# Minibinder mutants against Morphogenetic protein

Target, Morphogenetic protein: MTPAELLEAVKARFTTLLVDEAPLLQSLLRQALGVYQDRAGVTGRTRIEKTGGASLPFPSDYLSLVNVNDFNGALVYADPWESTIELELTGREKWPLTLLYFRNIRDCDYDAVTLPPDITGLIEDYLEALIAIPNVERLRRLHIAGKFDASFLPDEATLHQRKADLEAQISANRAIIPAMSSW

Starting binder: DRRDDFRELFDEAFDILQDFAREKGIPMLEFIRAYRALQKAFYDLRNDPDPDSADARRALQELVREIAEDLR

Modelled complex:
Amino acid sequence: MTPAELLEAVKARFTTLLVDEAPLLQSLLRQALGVYQDRAGVTGRTRIEKTGGASLPFPSDYLSLVNVNDFNGALVYADPWESTIELELTGREKWPLTLLYFRNIRDCDYDAVTLPPDITGLIEDYLEALIAIPNVERLRRLHIAGKFDASFLPDEATLHQRKADLEAQISANRAIIPAMSSW
Amino acid sequence: DRRDDFRELFDEAFDILQDFAREKGIPMLEFIRAYRALQKAFYDLRNDPDPDSADARRALQELVREIAEDLR
């Protein structure tokens, strides 16, 4: 599922969707992806072959460096510098190496990049909560303008509590960083 | 064995920091800065030509304390 497909799936959850401006929906989608990547983390892994040298370009979806380990699980110290990962190689490394990093899903290609399947449900639920806040406000204004009772709509405090609950669930769904397996 | 002692200390420090970050709701992107500082300390310890486990343990414990204070 791409971010674009995720947004369309979430829009379909609403019986009446008054929030239909593409710029606003894209901004809320970007916010949902950003909250997830910042709070829980989305991991990426890249194999580093010995022929790759000590200065490696960032992966295309790079956000932040987690670690680099050799084949035995020993730490290989690495540091990001501008647009490269700089490896501090001693010559004792067991090849290949594994680069573990956090992915930037907020600024990915929303039409081409596939999100991990195990995180999409929570992102969908959170995006729905984000859209529901302005959508219910517009529905309430519409009913008041037509002099209809709007008491069946959830109040603002309930909507914000749902958003906060989902943010807590995102934080609980934290990425796992493996312990070092060798010295 | 000093290598096993240093590894155990790193694993303990990592577990403490990760548990603290989870309990306080520290975003993973923020926790990573602490984790990377711990990696640097551990790397320096591993490459020390004459490591004294008492000095190394004290330095790592102080680093863990400083990181925990910064995250609070």

All structures and effects here came from comparing computer predictions, and none was measured.

## Mutant 1: F10Y/Y35H

When F10Y/Y35H was introduced, the prediction was tighter binding. On binder helix 2, H35 stayed against target V66 and hydrogen-bonded to its backbone, giving up the tyrosine's contacts with target I177 and N67. On helix 1, Y10 lost the phenylalanine's contact with target M180. The new backbone bond may have helped, but neither mutation was tested alone. This mutant became the current lead.

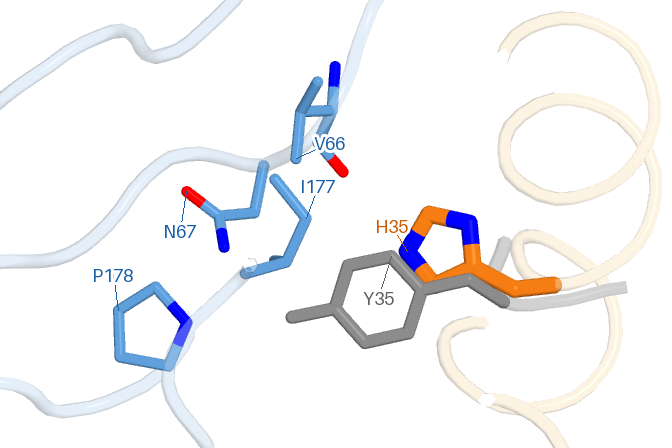
Y35H beside target V66, N67, I177 and P178, with the old side chain gray, the new one orange and target residues blue. Dashes in these pictures mark polar contacts in a single prediction; the text goes by what most predictions agree on, which may be fewer bonds.

## Mutant 2: R3E/F14H

Model output for R3E/F14H showed improved binding. E3 dropped the arginine's contact with target W183. H14 retained the phenylalanine's contacts with target I177 and A179, reached P178 and hydrogen-bonded to the I177 backbone. Binder D11 also gained hydrogen bonds to target S181. A ring that can both pack and hydrogen-bond plausibly suited this loop's exposed backbone. Both mutations were carried into the current lead.

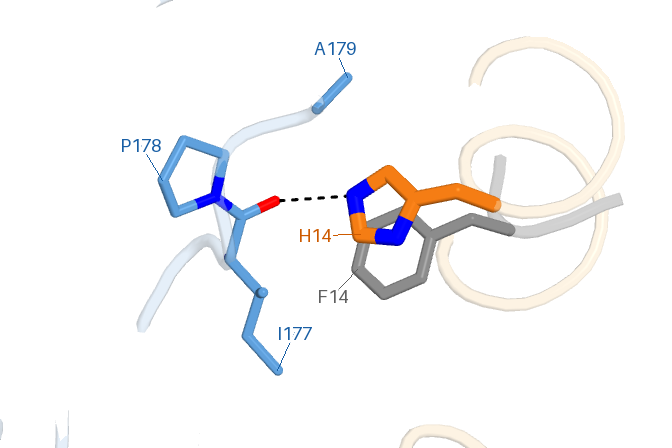
F14H beside target I177, P178 and A179.

## Mutant 3: L29K/I32A

The substitutions L29K/I32A were predicted to underperform the current lead. On binder helix 2, L29 had touched target D38, L63 and F102 and shared a backbone hydrogen bond with D38, whereas K29 kept only L63. A32 still met target F102 but no longer V66. Poorer coverage of this hydrophobic patch was a likely cost, and both mutations were dropped.

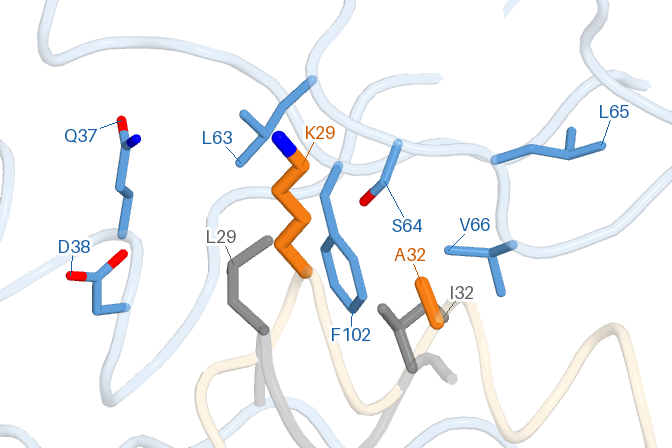
L29K/I32A with target Q37, D38, L63, S64, L65, V66 and F102.

## Mutant 4: L29K/Y43H

With L29K/Y43H, predicted binding held about steady. H43 reproduced the tyrosine's packing against target Y77 and its hydrogen bond to E88. K29 made no lasting contact, a loss the contacts could not reconcile with the outcome. Its tolerance here hinted that I32A had been the costlier part of mutant 3. The current lead was retained.

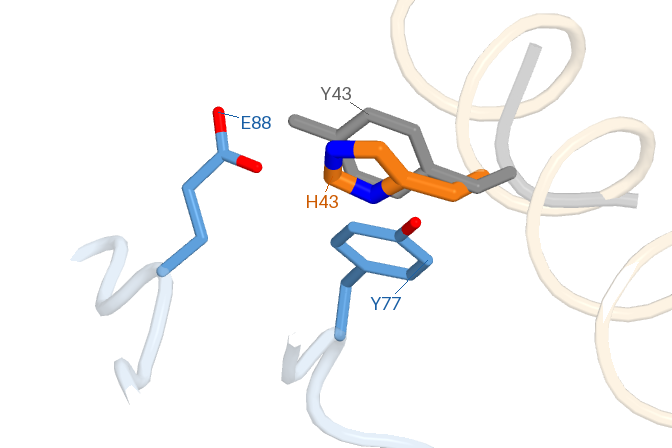
Y43H beside target Y77 and E88.

## Mutant 5: D11A/Q39S

For D11A/Q39S, the model indicated strongly impaired binding. Binder D11 had hydrogen-bonded to the backbone of target M180 and S181 and to the S181 side chain, while A11 merely grazed A179. Binder S39 lost the glutamine's hydrogen bonds to target N67 and the V66 backbone, only brushing L75. Removing polar anchors from both helices probably explained the drop, and neither mutation was kept.

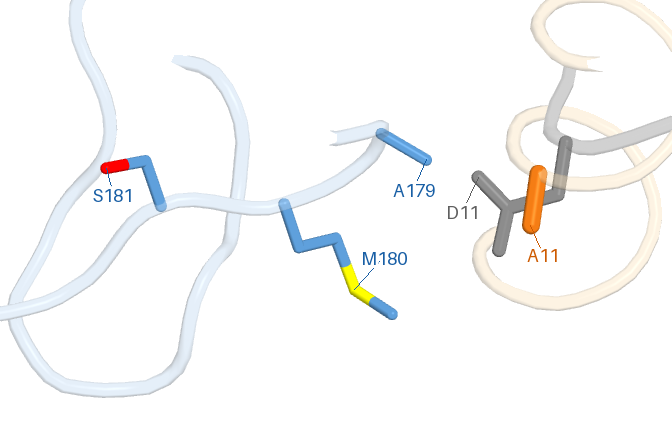
D11A beside target A179, M180 and S181.

## Mutant 6: Q18N/K40L

Against the current lead, Q18N/K40L fell far behind in predicted binding. Binder Q18 had rested against target I176 and I177 and hydrogen-bonded to the I177 backbone. Asparagine, one methylene shorter, apparently lacked the reach and only skimmed I176. Binder L40 retained little of the lysine's contact with target Y77. The pair was discarded.

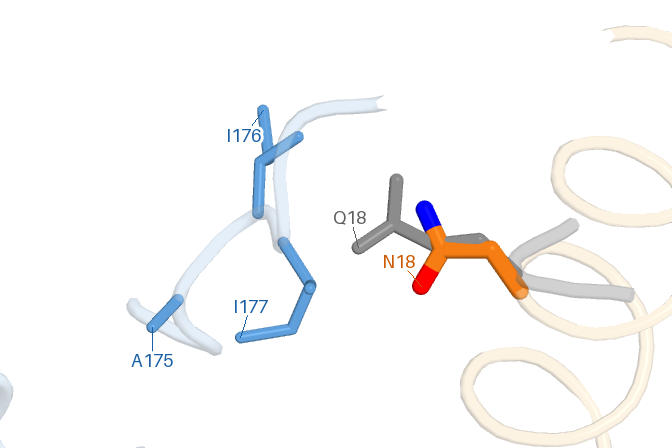
Q18N near target A175, I176 and I177.

## Mutant 7: D11M/F31M

Introducing D11M/F31M loosened predicted binding. M31 preserved the phenylalanine's contact with target I177. M11 lay against target A179 but replaced none of the aspartate's hydrogen bonds, and binder Q18 lost its bond to target I177. This suggested that hydrophobic bulk was a poor substitute for the carboxylate. The current lead stood.

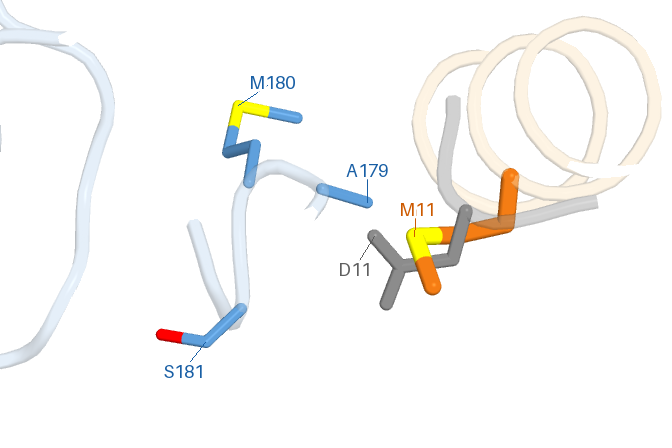
D11M beside target A179, M180 and S181.

## Mutant 8: H35Y/Y43Q

Modelled binding for H35Y/Y43Q was essentially unaltered. In the current lead, H35 touched target V66 and I177 and hydrogen-bonded to N67 and the V66 backbone. Y35 preserved everything except the backbone bond, which therefore seemed dispensable. Q43, like the tyrosine, met target Y77 and bonded to E88, so an aromatic ring appeared optional there. Neither mutation was adopted.

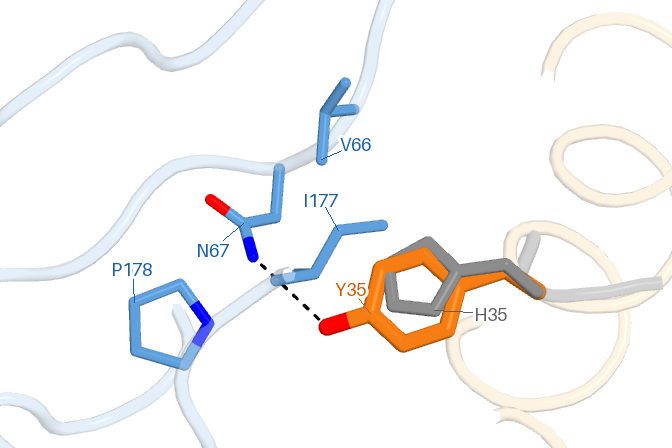
H35Y beside target V66, N67, I177 and P178.

## Mutant 9: Q18N/F42V

The pair Q18N/F42V was computed to trail the current lead by a wide margin. N18 lost the glutamine's hold on target I176 and I177. On binder helix 2, F42 had covered target L75 and M180, but the smaller valine reached neither. Shortening both side chains likely left gaps at the interface, and the mutant was set aside.

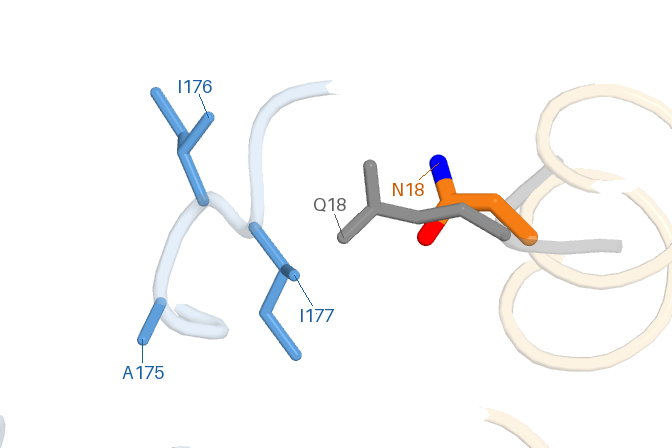
Q18N near target A175, I176 and I177.

## Mutant 10: Q18N/K40P

With Q18N/K40P in place, looser binding was expected. N18 again lacked the glutamine's hydrogen bond, only grazing target I177. Binder P40 maintained contact with target Y77, but nearby binder H35 lost its bonds to target V66 and N67, perhaps because proline disturbed the helix. The contacts did not explain why the penalty was milder than in mutant 6. Both mutations were dropped.

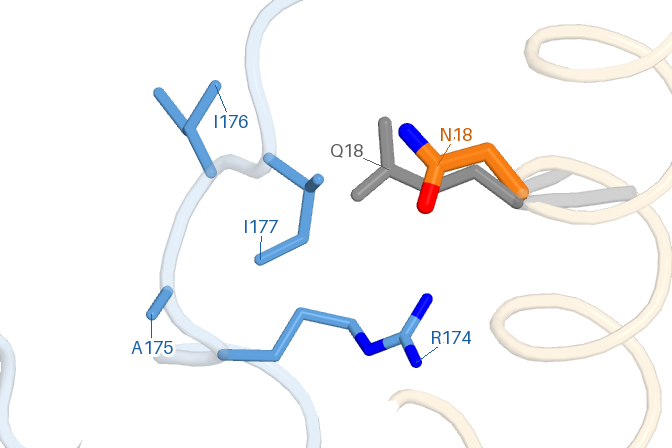
Q18N near target R174, A175, I176 and I177.

## Mutant 11: L29Y/H35V

The model returned severely impaired binding for L29Y/H35V. Y29 lost the leucine's contacts with target L63 and F102, only just reaching D38. V35 kept none of the histidine's contacts with target V66, N67 or I177. Since losing L29's contacts had been tolerated in mutant 4, the short, nonpolar valine was the likelier cause, although it was not isolated. The current lead remained.

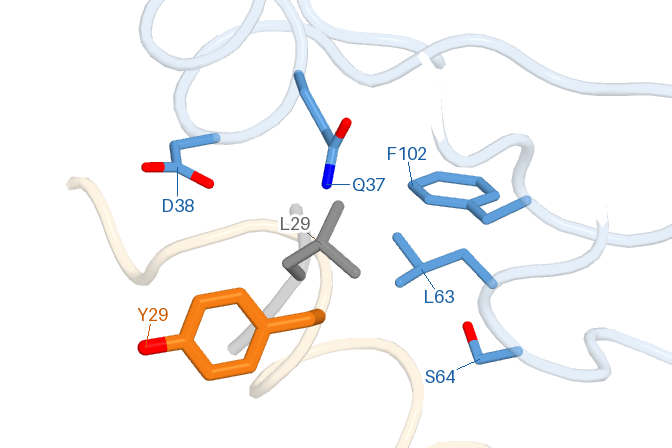
L29Y with target Q37, D38, L63, S64 and F102.

## Mutant 12: F31V/Q39I

In the predictions, F31V/Q39I roughly matched the current lead. V31 left target I177 and only brushed R174. Binder I39 exchanged the glutamine's hydrogen bonds to target V66 and N67 for packing against L75, Y77 and W183. That hydrophobic contact may have offset the losses, which included binder Q18's bond to target I177. The pair was not carried forward.

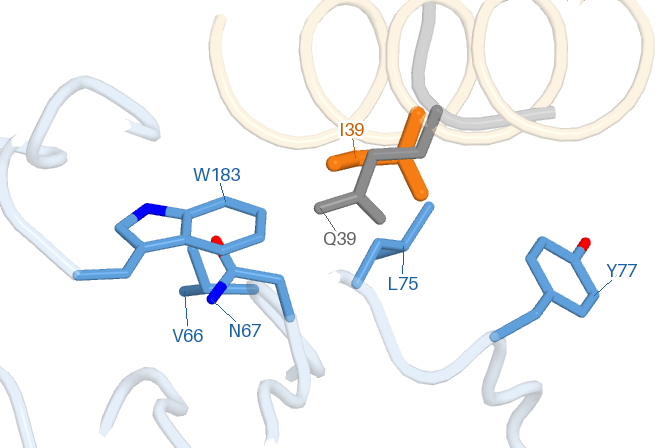
Q39I with target V66, N67, L75, Y77 and W183.

## Mutant 13: Y10W/H14F

Once Y10W/H14F was introduced, predicted binding was much looser. In the current lead, Y10 lay against target L75 and M180, but the larger W10 only skimmed A179 and S182. F14 packed like histidine yet could not hydrogen-bond to the target I177 backbone. Binder D11 also lost its bonds to target M180 and S181, suggesting that these helix 1 neighbors worked together. Neither mutation was kept.

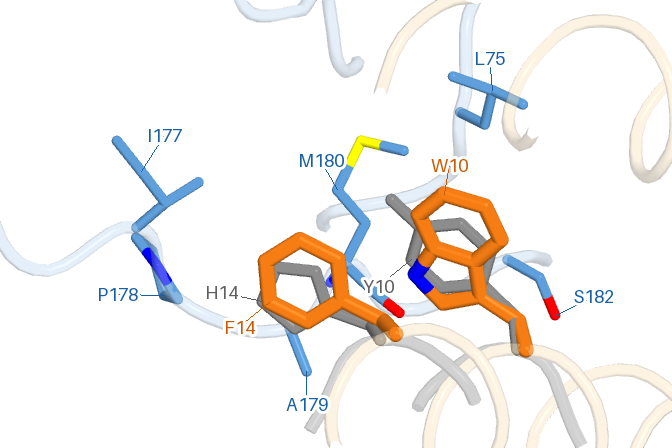
Y10W/H14F with target L75, I177, P178, A179, M180 and S182.

## Mutant 14: Y10E/A21L

Model output for Y10E/A21L showed heavily impaired binding. E10 left target L75, ran along M180 through W183 and hydrogen-bonded to S182. L21 firmed up the alanine's faint contact with target R174. These gains did not explain the result. Possible costs were placing a charge near hydrophobic residues and losing binder D11's bond to the target M180 backbone. The current lead was unchanged.

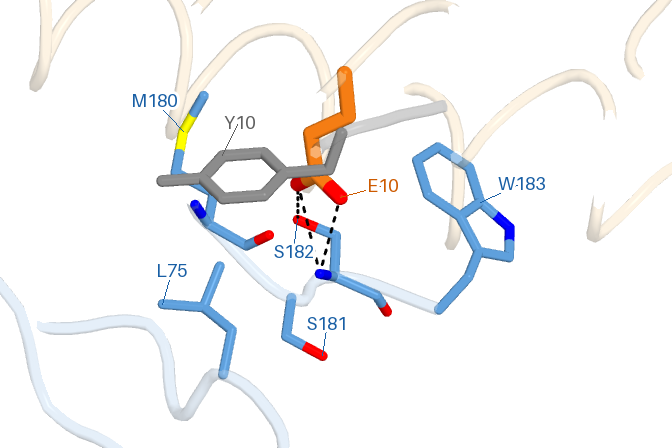
Y10E with target L75, M180, S181, S182 and W183.

## Mutant 15: D11E/Q39D

The substitutions D11E/Q39D were expected to bind less well than the current lead. E11 kept the aspartate's charge but lost its hydrogen bonds, making only glancing contact with target A179 and M180. Side-chain length thus seemed to matter. Binder D39 touched target L75 but lacked the glutamine's bonds to V66 and N67. Both mutations were discarded.

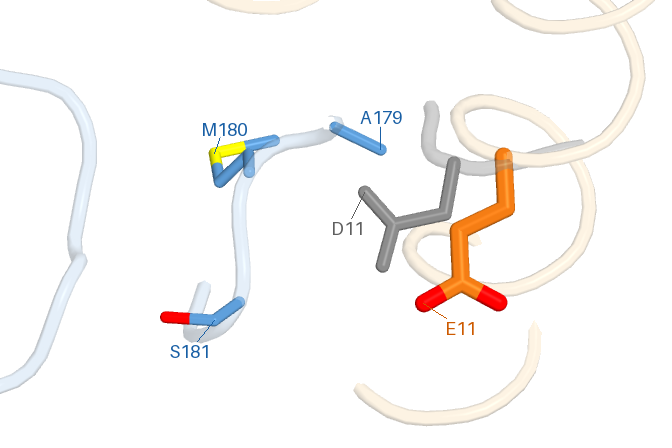
D11E beside target A179, M180 and S181.

## Mutant 16: R7G/L29R

Introducing R7G/L29R gave looser predicted binding. G7 lost the arginine's contact with target M180, and glycine may also have weakened binder helix 1. R29 held none of the leucine's contacts with target D38, L63 or F102, while neighboring binder M28 lost its backbone bond to target R39. Neither mutation was adopted.

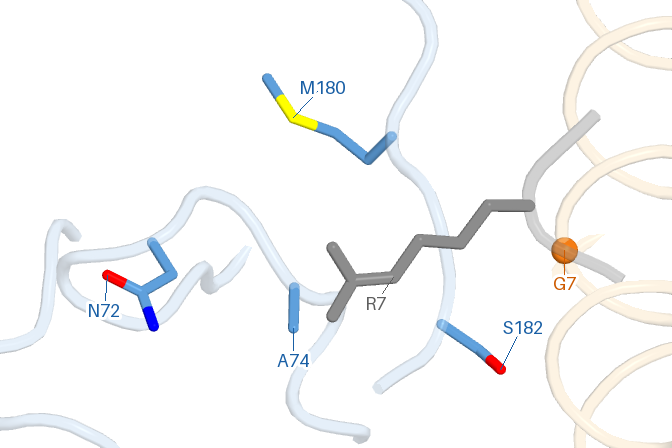
R7G with target N72, A74, M180 and S182.

## Final design and what the target favors

The best design was mutant 2, carrying R3E/F10Y/F14H/Y35H. It was predicted to bind better than the starting binder, with a confidently modelled interface.

Final sequence: DREDDFRELYDEAHDILQDFAREKGIPMLEFIRAHRALQKAFYDLRNDPDPDSADARRALQELVREIAEDLR

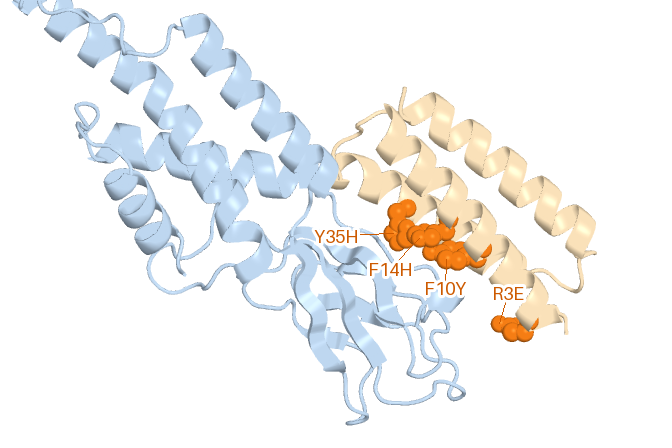
The final complex, with the target pale blue, the binder pale orange and side chains that differ from the start as orange spheres.

Mutations always came in pairs, so preferences at single positions remained inferences. Along target I176 to S181, the predictions favored binder side chains able to hydrogen-bond to the backbone: aspartate at 11, histidine at 14 and glutamine at 18. Every mutant that replaced one of these did worse, even with conservative D11E or Q18N.

The predictions also favored keeping binder Y10 and F42 against target L75 and M180, and I32 against V66 and F102. Binder position 35 suited a hydrogen-bonding ring, histidine or tyrosine. Position 39 accepted glutamine for polar bonds or isoleucine for packing, and position 43 accepted tyrosine, histidine or glutamine facing target Y77 and E88. Binder M28, nestled among target R39, A40, F102 and I177, and binder R36, salt-bridged to target D79, also carried the interface but were never varied.

The predictions argued against small residues at binder positions 32, 35, 39 and 42, tryptophan or glutamate at 10, and glycine at 7. They also favored leaving binder L29 and K40 in place, since no mutant replacing either improved on the current lead.